Scientist: The target is a DUF1617 family protein from Vagococcus: MKISLKNSDLAPIVNLLNKTTAKGRAARAISRFHKIMMAKLSQFQEDEIDTFKEHCVLDENGEVIVSEGGTVTFLDGQTEAGVKAHNELKEEDNVIDLTEFKPFIEFLMNALENSESELNINEMDTLDNLLTKLEELRKEDK

The starting design is a 73-residue minibinder: NRLRLEDGQFFVRLKGRHHRRLLRFLRRRGIDAYRFLAALLGIDPESHDPAELARLYRDRFGDSDAFFDLEDV

The predicted pose of the binder on its target:
Amino acid sequence: MKISLKNSDLAPIVNLLNKTTAKGRAARAISRFHKIMMAKLSQFQEDEIDTFKEHCVLDENGEVIVSEGGTVTFLDGQTEAGVKAHNELKEEDNVIDLTEFKPFIEFLMNALENSESELNINEMDTLDNLLTKLEELRKEDK
Amino acid sequence: NRLRLEDGQFFVRLKGRHHRRLLRFLRRRGIDAYRFLAALLGIDPESHDPAELARLYRDRFGDSDAFFDLEDV
């Protein structure tokens, strides 16, 4: 039982889970899925740092210099390579084993469908995409 | 208050299943949020700014989940 998510999908899903309310087993399902997503997001963030260290200006301690506003400065001649490497990293797939999460899939889906939250169009898209993937996963496990 | 407009972004407080219906309706019809509000109110979108449309929507529909069910019927 496996789901595929791009690195760029991880933070939007985490933010959506933070907005989702539930009780009992549904709350536990959200909490456990949140931990799974956070582990992958943390790994992606480490890989982002490694990518930027290869292509960007570093401080005296070897850390990436991040400007006010959260931007990096590329080394001379490295902008195109650095942007390409970062975009490729964002598009990389994570294949996530949900076998131990199987008993919680229905509780997670119900929480996502029934929770009342304030969403913009992009967040609605994140919700629809996640539920679609979970519906497909459930069908495959018949 | 189900609807809020902020910096040209359309924020709606709904249950998740209704968010999915709204998103799919807007995409199926090619409708942006501003024109969607005007169409629901039966008015010309160019006659009102987004904040006024949000207020008129709230006054007319209140807390109406039935609004999105009409699009699926």

Where do they meet?

Colleague: The binder's second strand pairs with target residues Ser117 to Leu119. Its first helix lies against the target's Met124 and presents arginines to an acidic surface formed by Glu113, Asp125, Asp128 and Glu135. All structures and binding effects here are computed predictions, not measurements.

Scientist: Each mutant is compared with its parent, the best design so far. Binder Leu22, in the first helix, packs on target Met124. Would Leu22Glu mature affinity?

Colleague: No, predicted affinity erodes sharply, and no reliable binding pose emerges. A charged carboxylate is probably a poor partner for greasy methionine, especially on an already acidic surface.

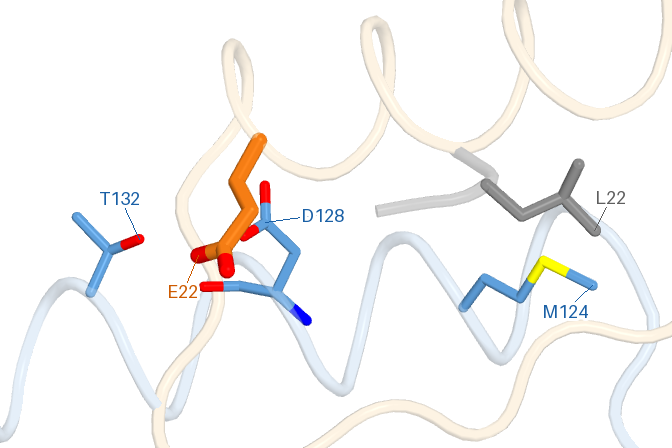
Leu22Glu overlaid on the parent's pose near target Met124, Asp128 and Thr132, with the old side chain gray, the new one orange and target residues blue. In every panel, a dashed line is a polar contact in that particular model; the text follows the consensus of the predictions, so the two can differ.

Scientist: Leu14, in the binder's second strand, makes a backbone hydrogen bond with target Ser117. Does Leu14Ser bind more tightly than the parent?

Colleague: No, far less tightly in the prediction, with no trustworthy pose. Serine has the same backbone groups, so leucine's hydrophobic bulk presumably helps hold the strand in place.

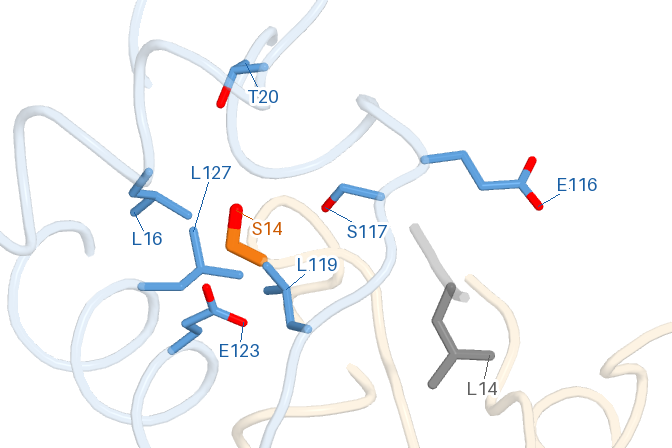
Leu14Ser overlaid on the parent's pose near target Ser117, Leu119 and Leu127.

Scientist: In the binder's first helix, Gly16 hydrogen-bonds through its backbone to target Glu113 and Ser115. Arg20 forms salt bridges with Glu113, Asp128 and Glu135, packs on Leu131 and hydrogen-bonds to Thr132. How does Gly16Asp/Arg20Tyr alter the interaction?

Colleague: The modelled interaction is greatly diminished, and the placement becomes uncertain. The pair adds negative charge and removes positive charge opposite an acidic patch, so either substitution could be responsible.

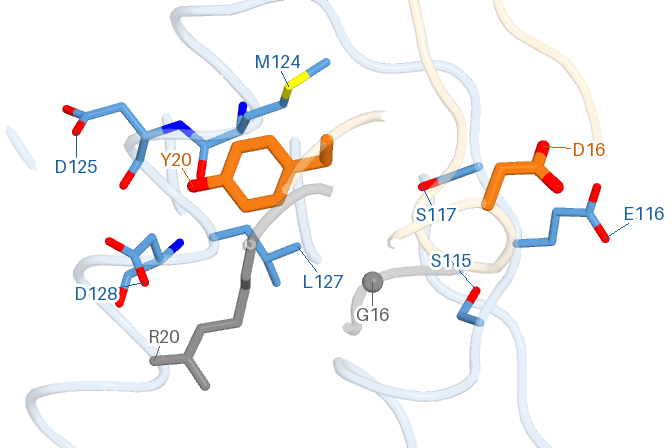
Gly16Asp/Arg20Tyr overlaid on the parent's pose near target Ser115, Met124 and Asp128.

Scientist: Asp32, in a binder loop, has no consistent target contact. Would Asp32Glu tighten or loosen the grip?

Colleague: Loosen it, by the prediction. Glutamate makes no lasting contact either, so the contacts don't explain the loss.

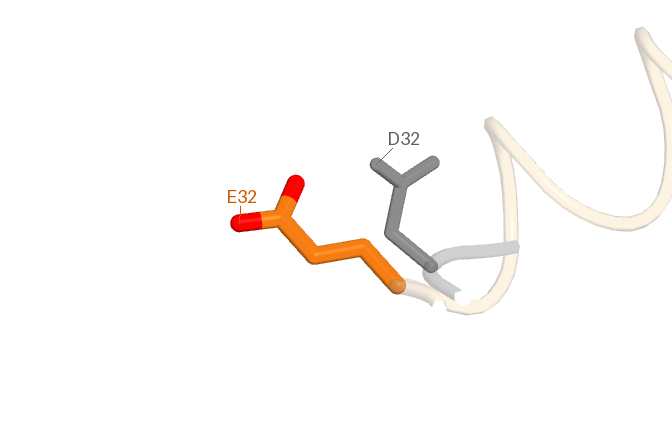
Asp32Glu, with no target residue close enough to show.

Scientist: Arg27, in the binder's first helix, forms a salt bridge with target Asp125. Would Arg27Gly bind more weakly or more strongly?

Colleague: It is predicted to bind more weakly. The salt bridge disappears and nothing replaces it. Glycine's flexibility may also make the helix less stable.

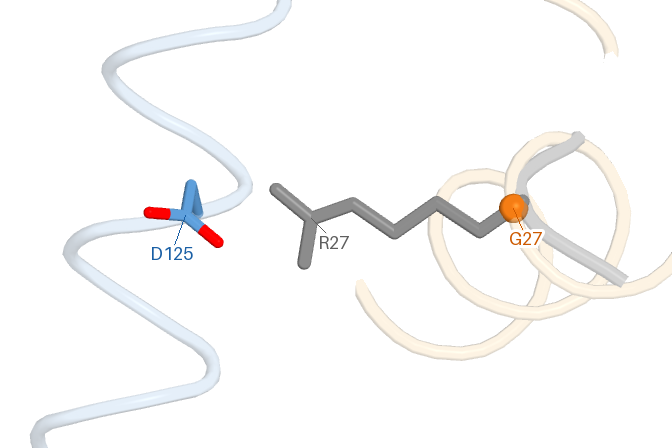
Arg27Gly beside target Asp125.

Scientist: Lys15 ends the binder's second strand and rests against target Asn114. Is Lys15Tyr an affinity-maturing change?

Colleague: No, computed affinity falls steeply, with no convincing pose. A rigid ring may fit badly where strand turns into helix, and a positive charge is lost near target Glu113 and Glu116.

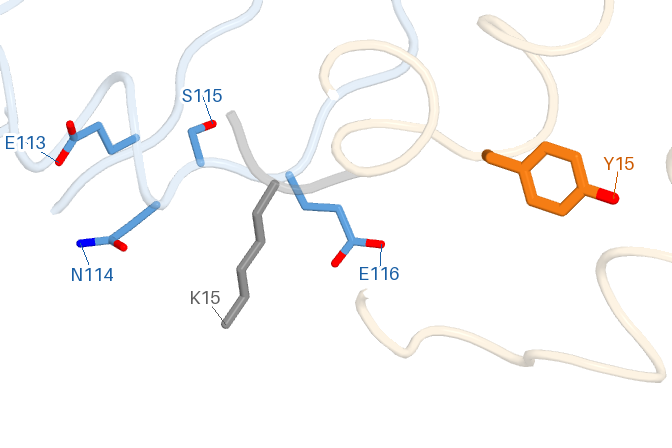
Lys15Tyr overlaid on the parent's pose near target Glu113, Asn114, Ser115 and Glu116.

Scientist: Arg2, in the binder's first strand, forms a salt bridge with target Glu116. Does Arg2His bind more tightly?

Colleague: No, it is predicted to bind about as tightly, so the parent stays. Histidine makes no regular target contact, which suggests this salt bridge contributes little. Exposed ion pairs often do, since water competes for both partners.

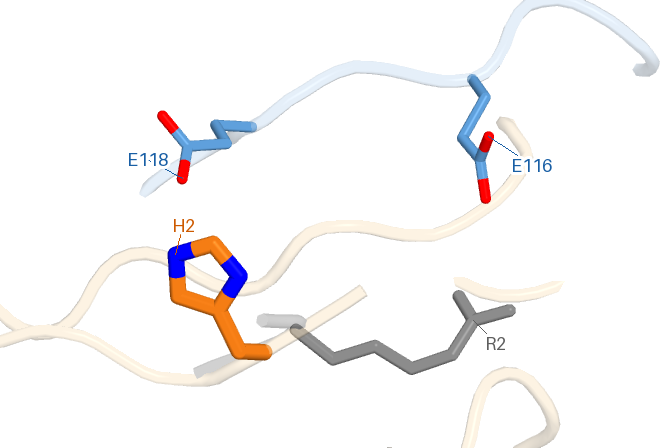
Arg2His near target Glu116 and Glu118.

Scientist: Arg4, on that same strand, packs against target Glu118 and pairs with its charge, while Arg27 pairs with Asp125. What does Arg4Glu/Arg27Ala do to the interaction?

Colleague: It diminishes it severely in the prediction, leaving no dependable pose. Neither new residue can make the old salt bridge, and Glu4 would probably repel Glu118. Their separate shares are unknown.

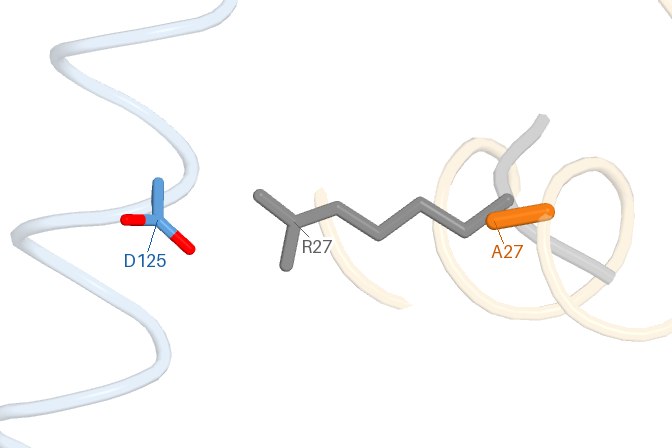
Arg27Ala from Arg4Glu/Arg27Ala, overlaid on the parent's pose beside target Asp125.

Scientist: Return to binder Gly16, with its backbone bonds to target Glu113 and Ser115. Would Gly16Asp alone tighten or loosen the grip?

Colleague: It is expected to loosen it greatly, again without a credible pose. Such close backbone contact probably leaves little room for a side chain, particularly an acidic one. This substitution could account for the Gly16Asp/Arg20Tyr loss, so Arg20's own importance remains unresolved.

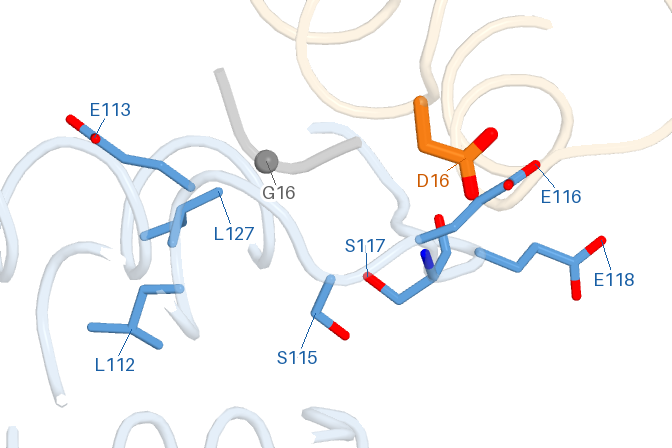
Gly16Asp overlaid on the parent's pose near target Glu113, Ser115 and Leu127.

Scientist: Phe11, in the binder's second strand, lies against target Glu118, Leu119 and Asn120. Would Phe11Tyr bind more weakly or more strongly?

Colleague: More strongly, the prediction says, so it becomes the parent. Tyrosine packs on the same residues. Its hydroxyl may suit these partly polar surroundings, though no new hydrogen bond appears to explain the gain.

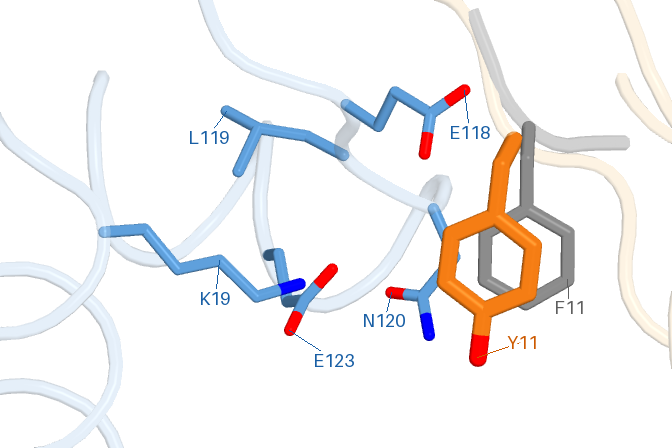
Phe11Tyr near target Lys19, Glu118, Leu119, Asn120 and Glu123.

Scientist: Ala33, in the binder's second helix, touches target Ile121, while His48, in a loop, has no stable target contact. Would Ala33Trp/His48Tyr mature affinity?

Colleague: Yes, predicted affinity improves, and both join Tyr11 in the new parent. Trp33 reaches Met124 as well as Ile121, and binder Leu23 now touches Ile121 too. Meanwhile, binder Arg2 loses its salt bridge, Arg4 its packing on Glu118, and Gln9 its hydrogen bond to Asn120. Better hydrophobic coverage plausibly outweighs those losses. Tyr48 still makes no firm contact, but neither substitution appears alone, so the credit stays shared.

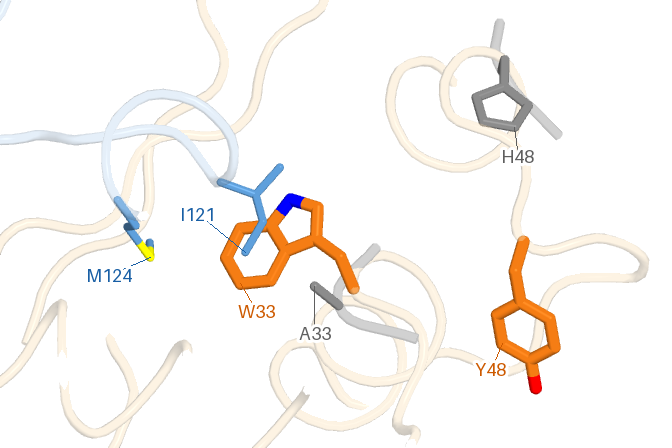
Ala33Trp/His48Tyr, with target Ile121 and Met124.

Scientist: Binder Leu22 still packs on target Met124. Does Leu22Phe bind more tightly than this parent?

Colleague: No, less tightly as modelled. Phe22 keeps that contact and binder Arg4 regains its packing on Glu118, but Trp33 loses Met124. The larger ring may crowd the tryptophan away. Together with Leu22Glu, this suggests both size and hydrophobicity matter here.

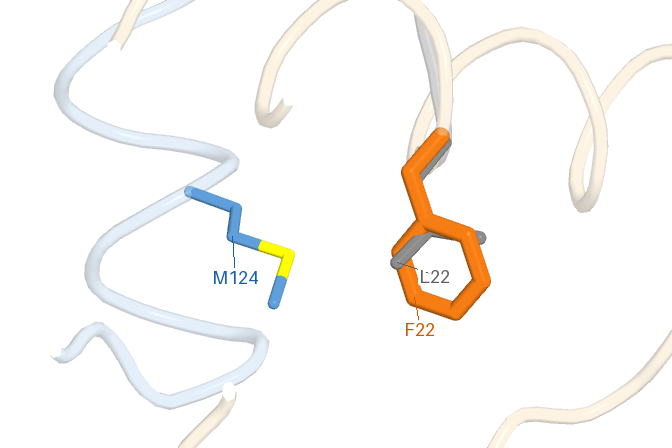
Leu22Phe beside target Met124.

Scientist: Gln9, in the binder's second strand, now only grazes target Asn120. How does Gln9Glu affect the interaction?

Colleague: The predicted interaction is diminished. Glu9 also just brushes Asn120, but binder Leu14 and Gly16 lose their backbone bonds to the target. Arg4, Arg13 and Arg17 pick up contacts, apparently without compensating. Added negative charge may shift the binder against this acidic surface.

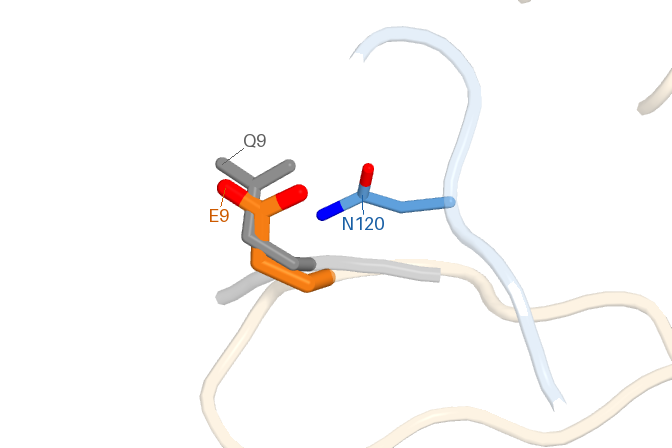
Gln9Glu beside target Asn120.

Scientist: The parent's Leu14 retains its backbone bond to target Ser117. Would Leu14Ala tighten or loosen the grip?

Colleague: Loosen it drastically, as computed, with no well-defined pose. Alanine is nonpolar yet fares badly, as serine does, so lost bulk is the likely common cause. Leucine may support the binder's fold or fill space near target Leu119 and Leu127.

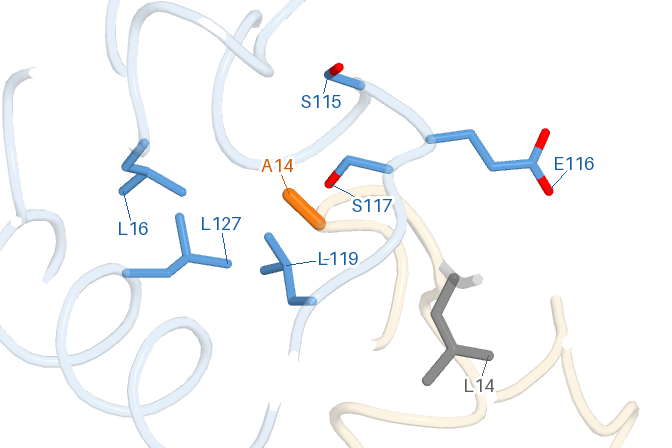
Leu14Ala overlaid on the parent's pose near target Ser117, Leu119 and Leu127.

Scientist: Neither Leu40, in the binder's second helix, nor Leu70, in a loop, keeps contact with the target. Would Leu40Lys/Leu70Pro bind more weakly or more strongly?

Colleague: Probably neither. Predicted binding is roughly equal, and the parent stays. Both new residues remain off the interface, which may explain why such drastic changes are tolerated.

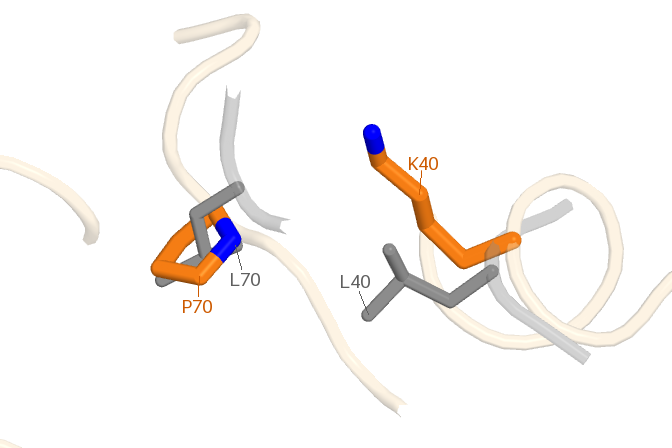
Leu40Lys/Leu70Pro, with no target residue close enough to show.

Scientist: Binder Gly16 still bonds to the backbone of target Glu113 and Ser115. Would Gly16Ala count as affinity-maturing?

Colleague: No, it erodes predicted affinity. Ala16 packs on Glu113 and Leu127 and keeps the Ser115 bond, and binder Lys15 gains contact with Glu116. But the backbone bond to Glu113 goes, as do binder Arg17's bonds to Glu113 and Asn114 and Arg20's salt bridge to Glu113. Even a methyl group seems to wedge the chains apart.

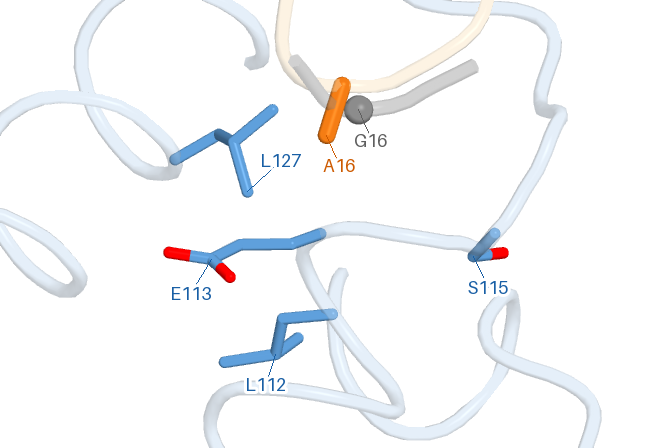
Gly16Ala near target Leu112, Glu113, Ser115 and Leu127.

Scientist: Binder Arg27 pairs with target Asp125. Does Arg27Lys bind more tightly?

Colleague: No, it is expected to bind less tightly, although lysine keeps the salt bridge. Charge alone seems insufficient. Arginine's longer reach and flat guanidinium group may engage the carboxylate better.

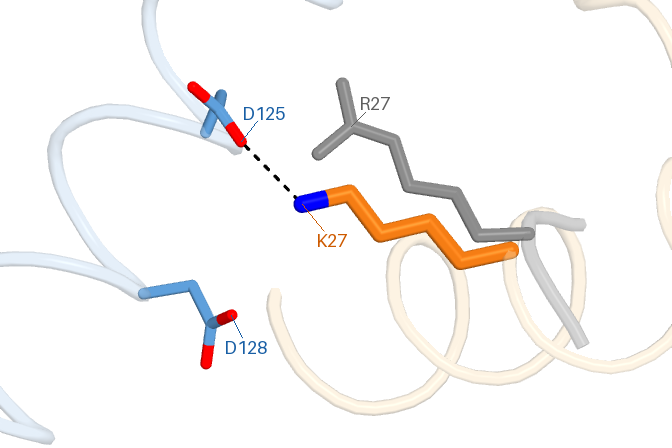
Arg27Lys near target Asp125 and Asp128.

Scientist: His19, in the binder's first helix, hydrogen-bonds to target Ser117's backbone and packs on Leu119 and Met124. Gly16 has its bonds to Glu113 and Ser115. How does Gly16Ala/His19Lys alter the interaction?

Colleague: The computed interaction is greatly diminished. Lys19 keeps histidine's contacts, but Ala16 only packs on Glu113, without glycine's backbone bonds. Binder Lys15 gains contact with Glu116, while Leu14 and Arg17 lose their hydrogen bonds. The drop exceeds that for Gly16Ala alone, suggesting lysine fits worse than histidine, at least alongside Ala16.

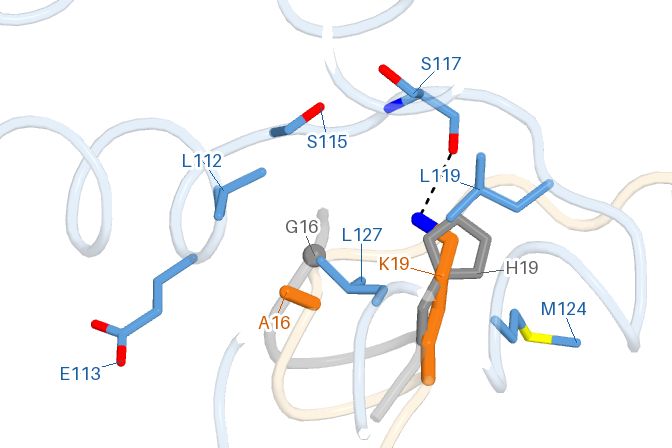
Gly16Ala/His19Lys near target Glu113, Ser115, Ser117, Leu119 and Met124.

Scientist: Which design comes out best overall?

Colleague: Phe11Tyr/Ala33Trp/His48Tyr, which has a confidently modelled interface and is predicted to bind far better than the starting design: NRLRLEDGQFYVRLKGRHHRRLLRFLRRRGIDWYRFLAALLGIDPESYDPAELARLYRDRFGDSDAFFDLEDV

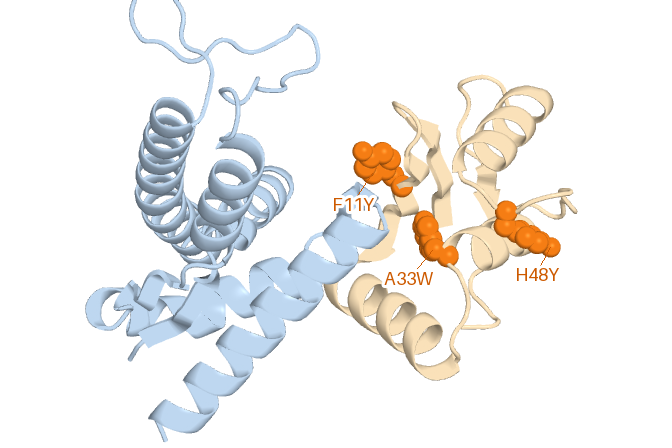
The final complex, with the target pale blue, the binder pale orange and side chains that differ from the start as orange spheres.

Scientist: So what does this target want from a binder?

Colleague: The predictions favor a close backbone fit along target Glu113 to Leu119, made by binder Val12, Leu14, Gly16 and Arg17. That fit appears to need leucine's bulk at 14 and glycine at 16. Lysine is preferred to tyrosine at 15, and tyrosine to phenylalanine at 11.

They also favor hydrophobic cover for target Ile121 and Met124, supplied by binder Val12, Leu22, Leu23 and Trp33, with His19 alongside. Trp33's benefit is seen only together with Tyr48. Binder Arg4, Arg13, Arg20, Arg24 and Arg27 meet the target's acidic residues. Arginine specifically is favored at 27, whereas Arg2 seems dispensable.

The things to avoid, on these predictions, are new acidic residues facing the site, side chains at 16, small residues at 14, and charge or extra bulk at 22.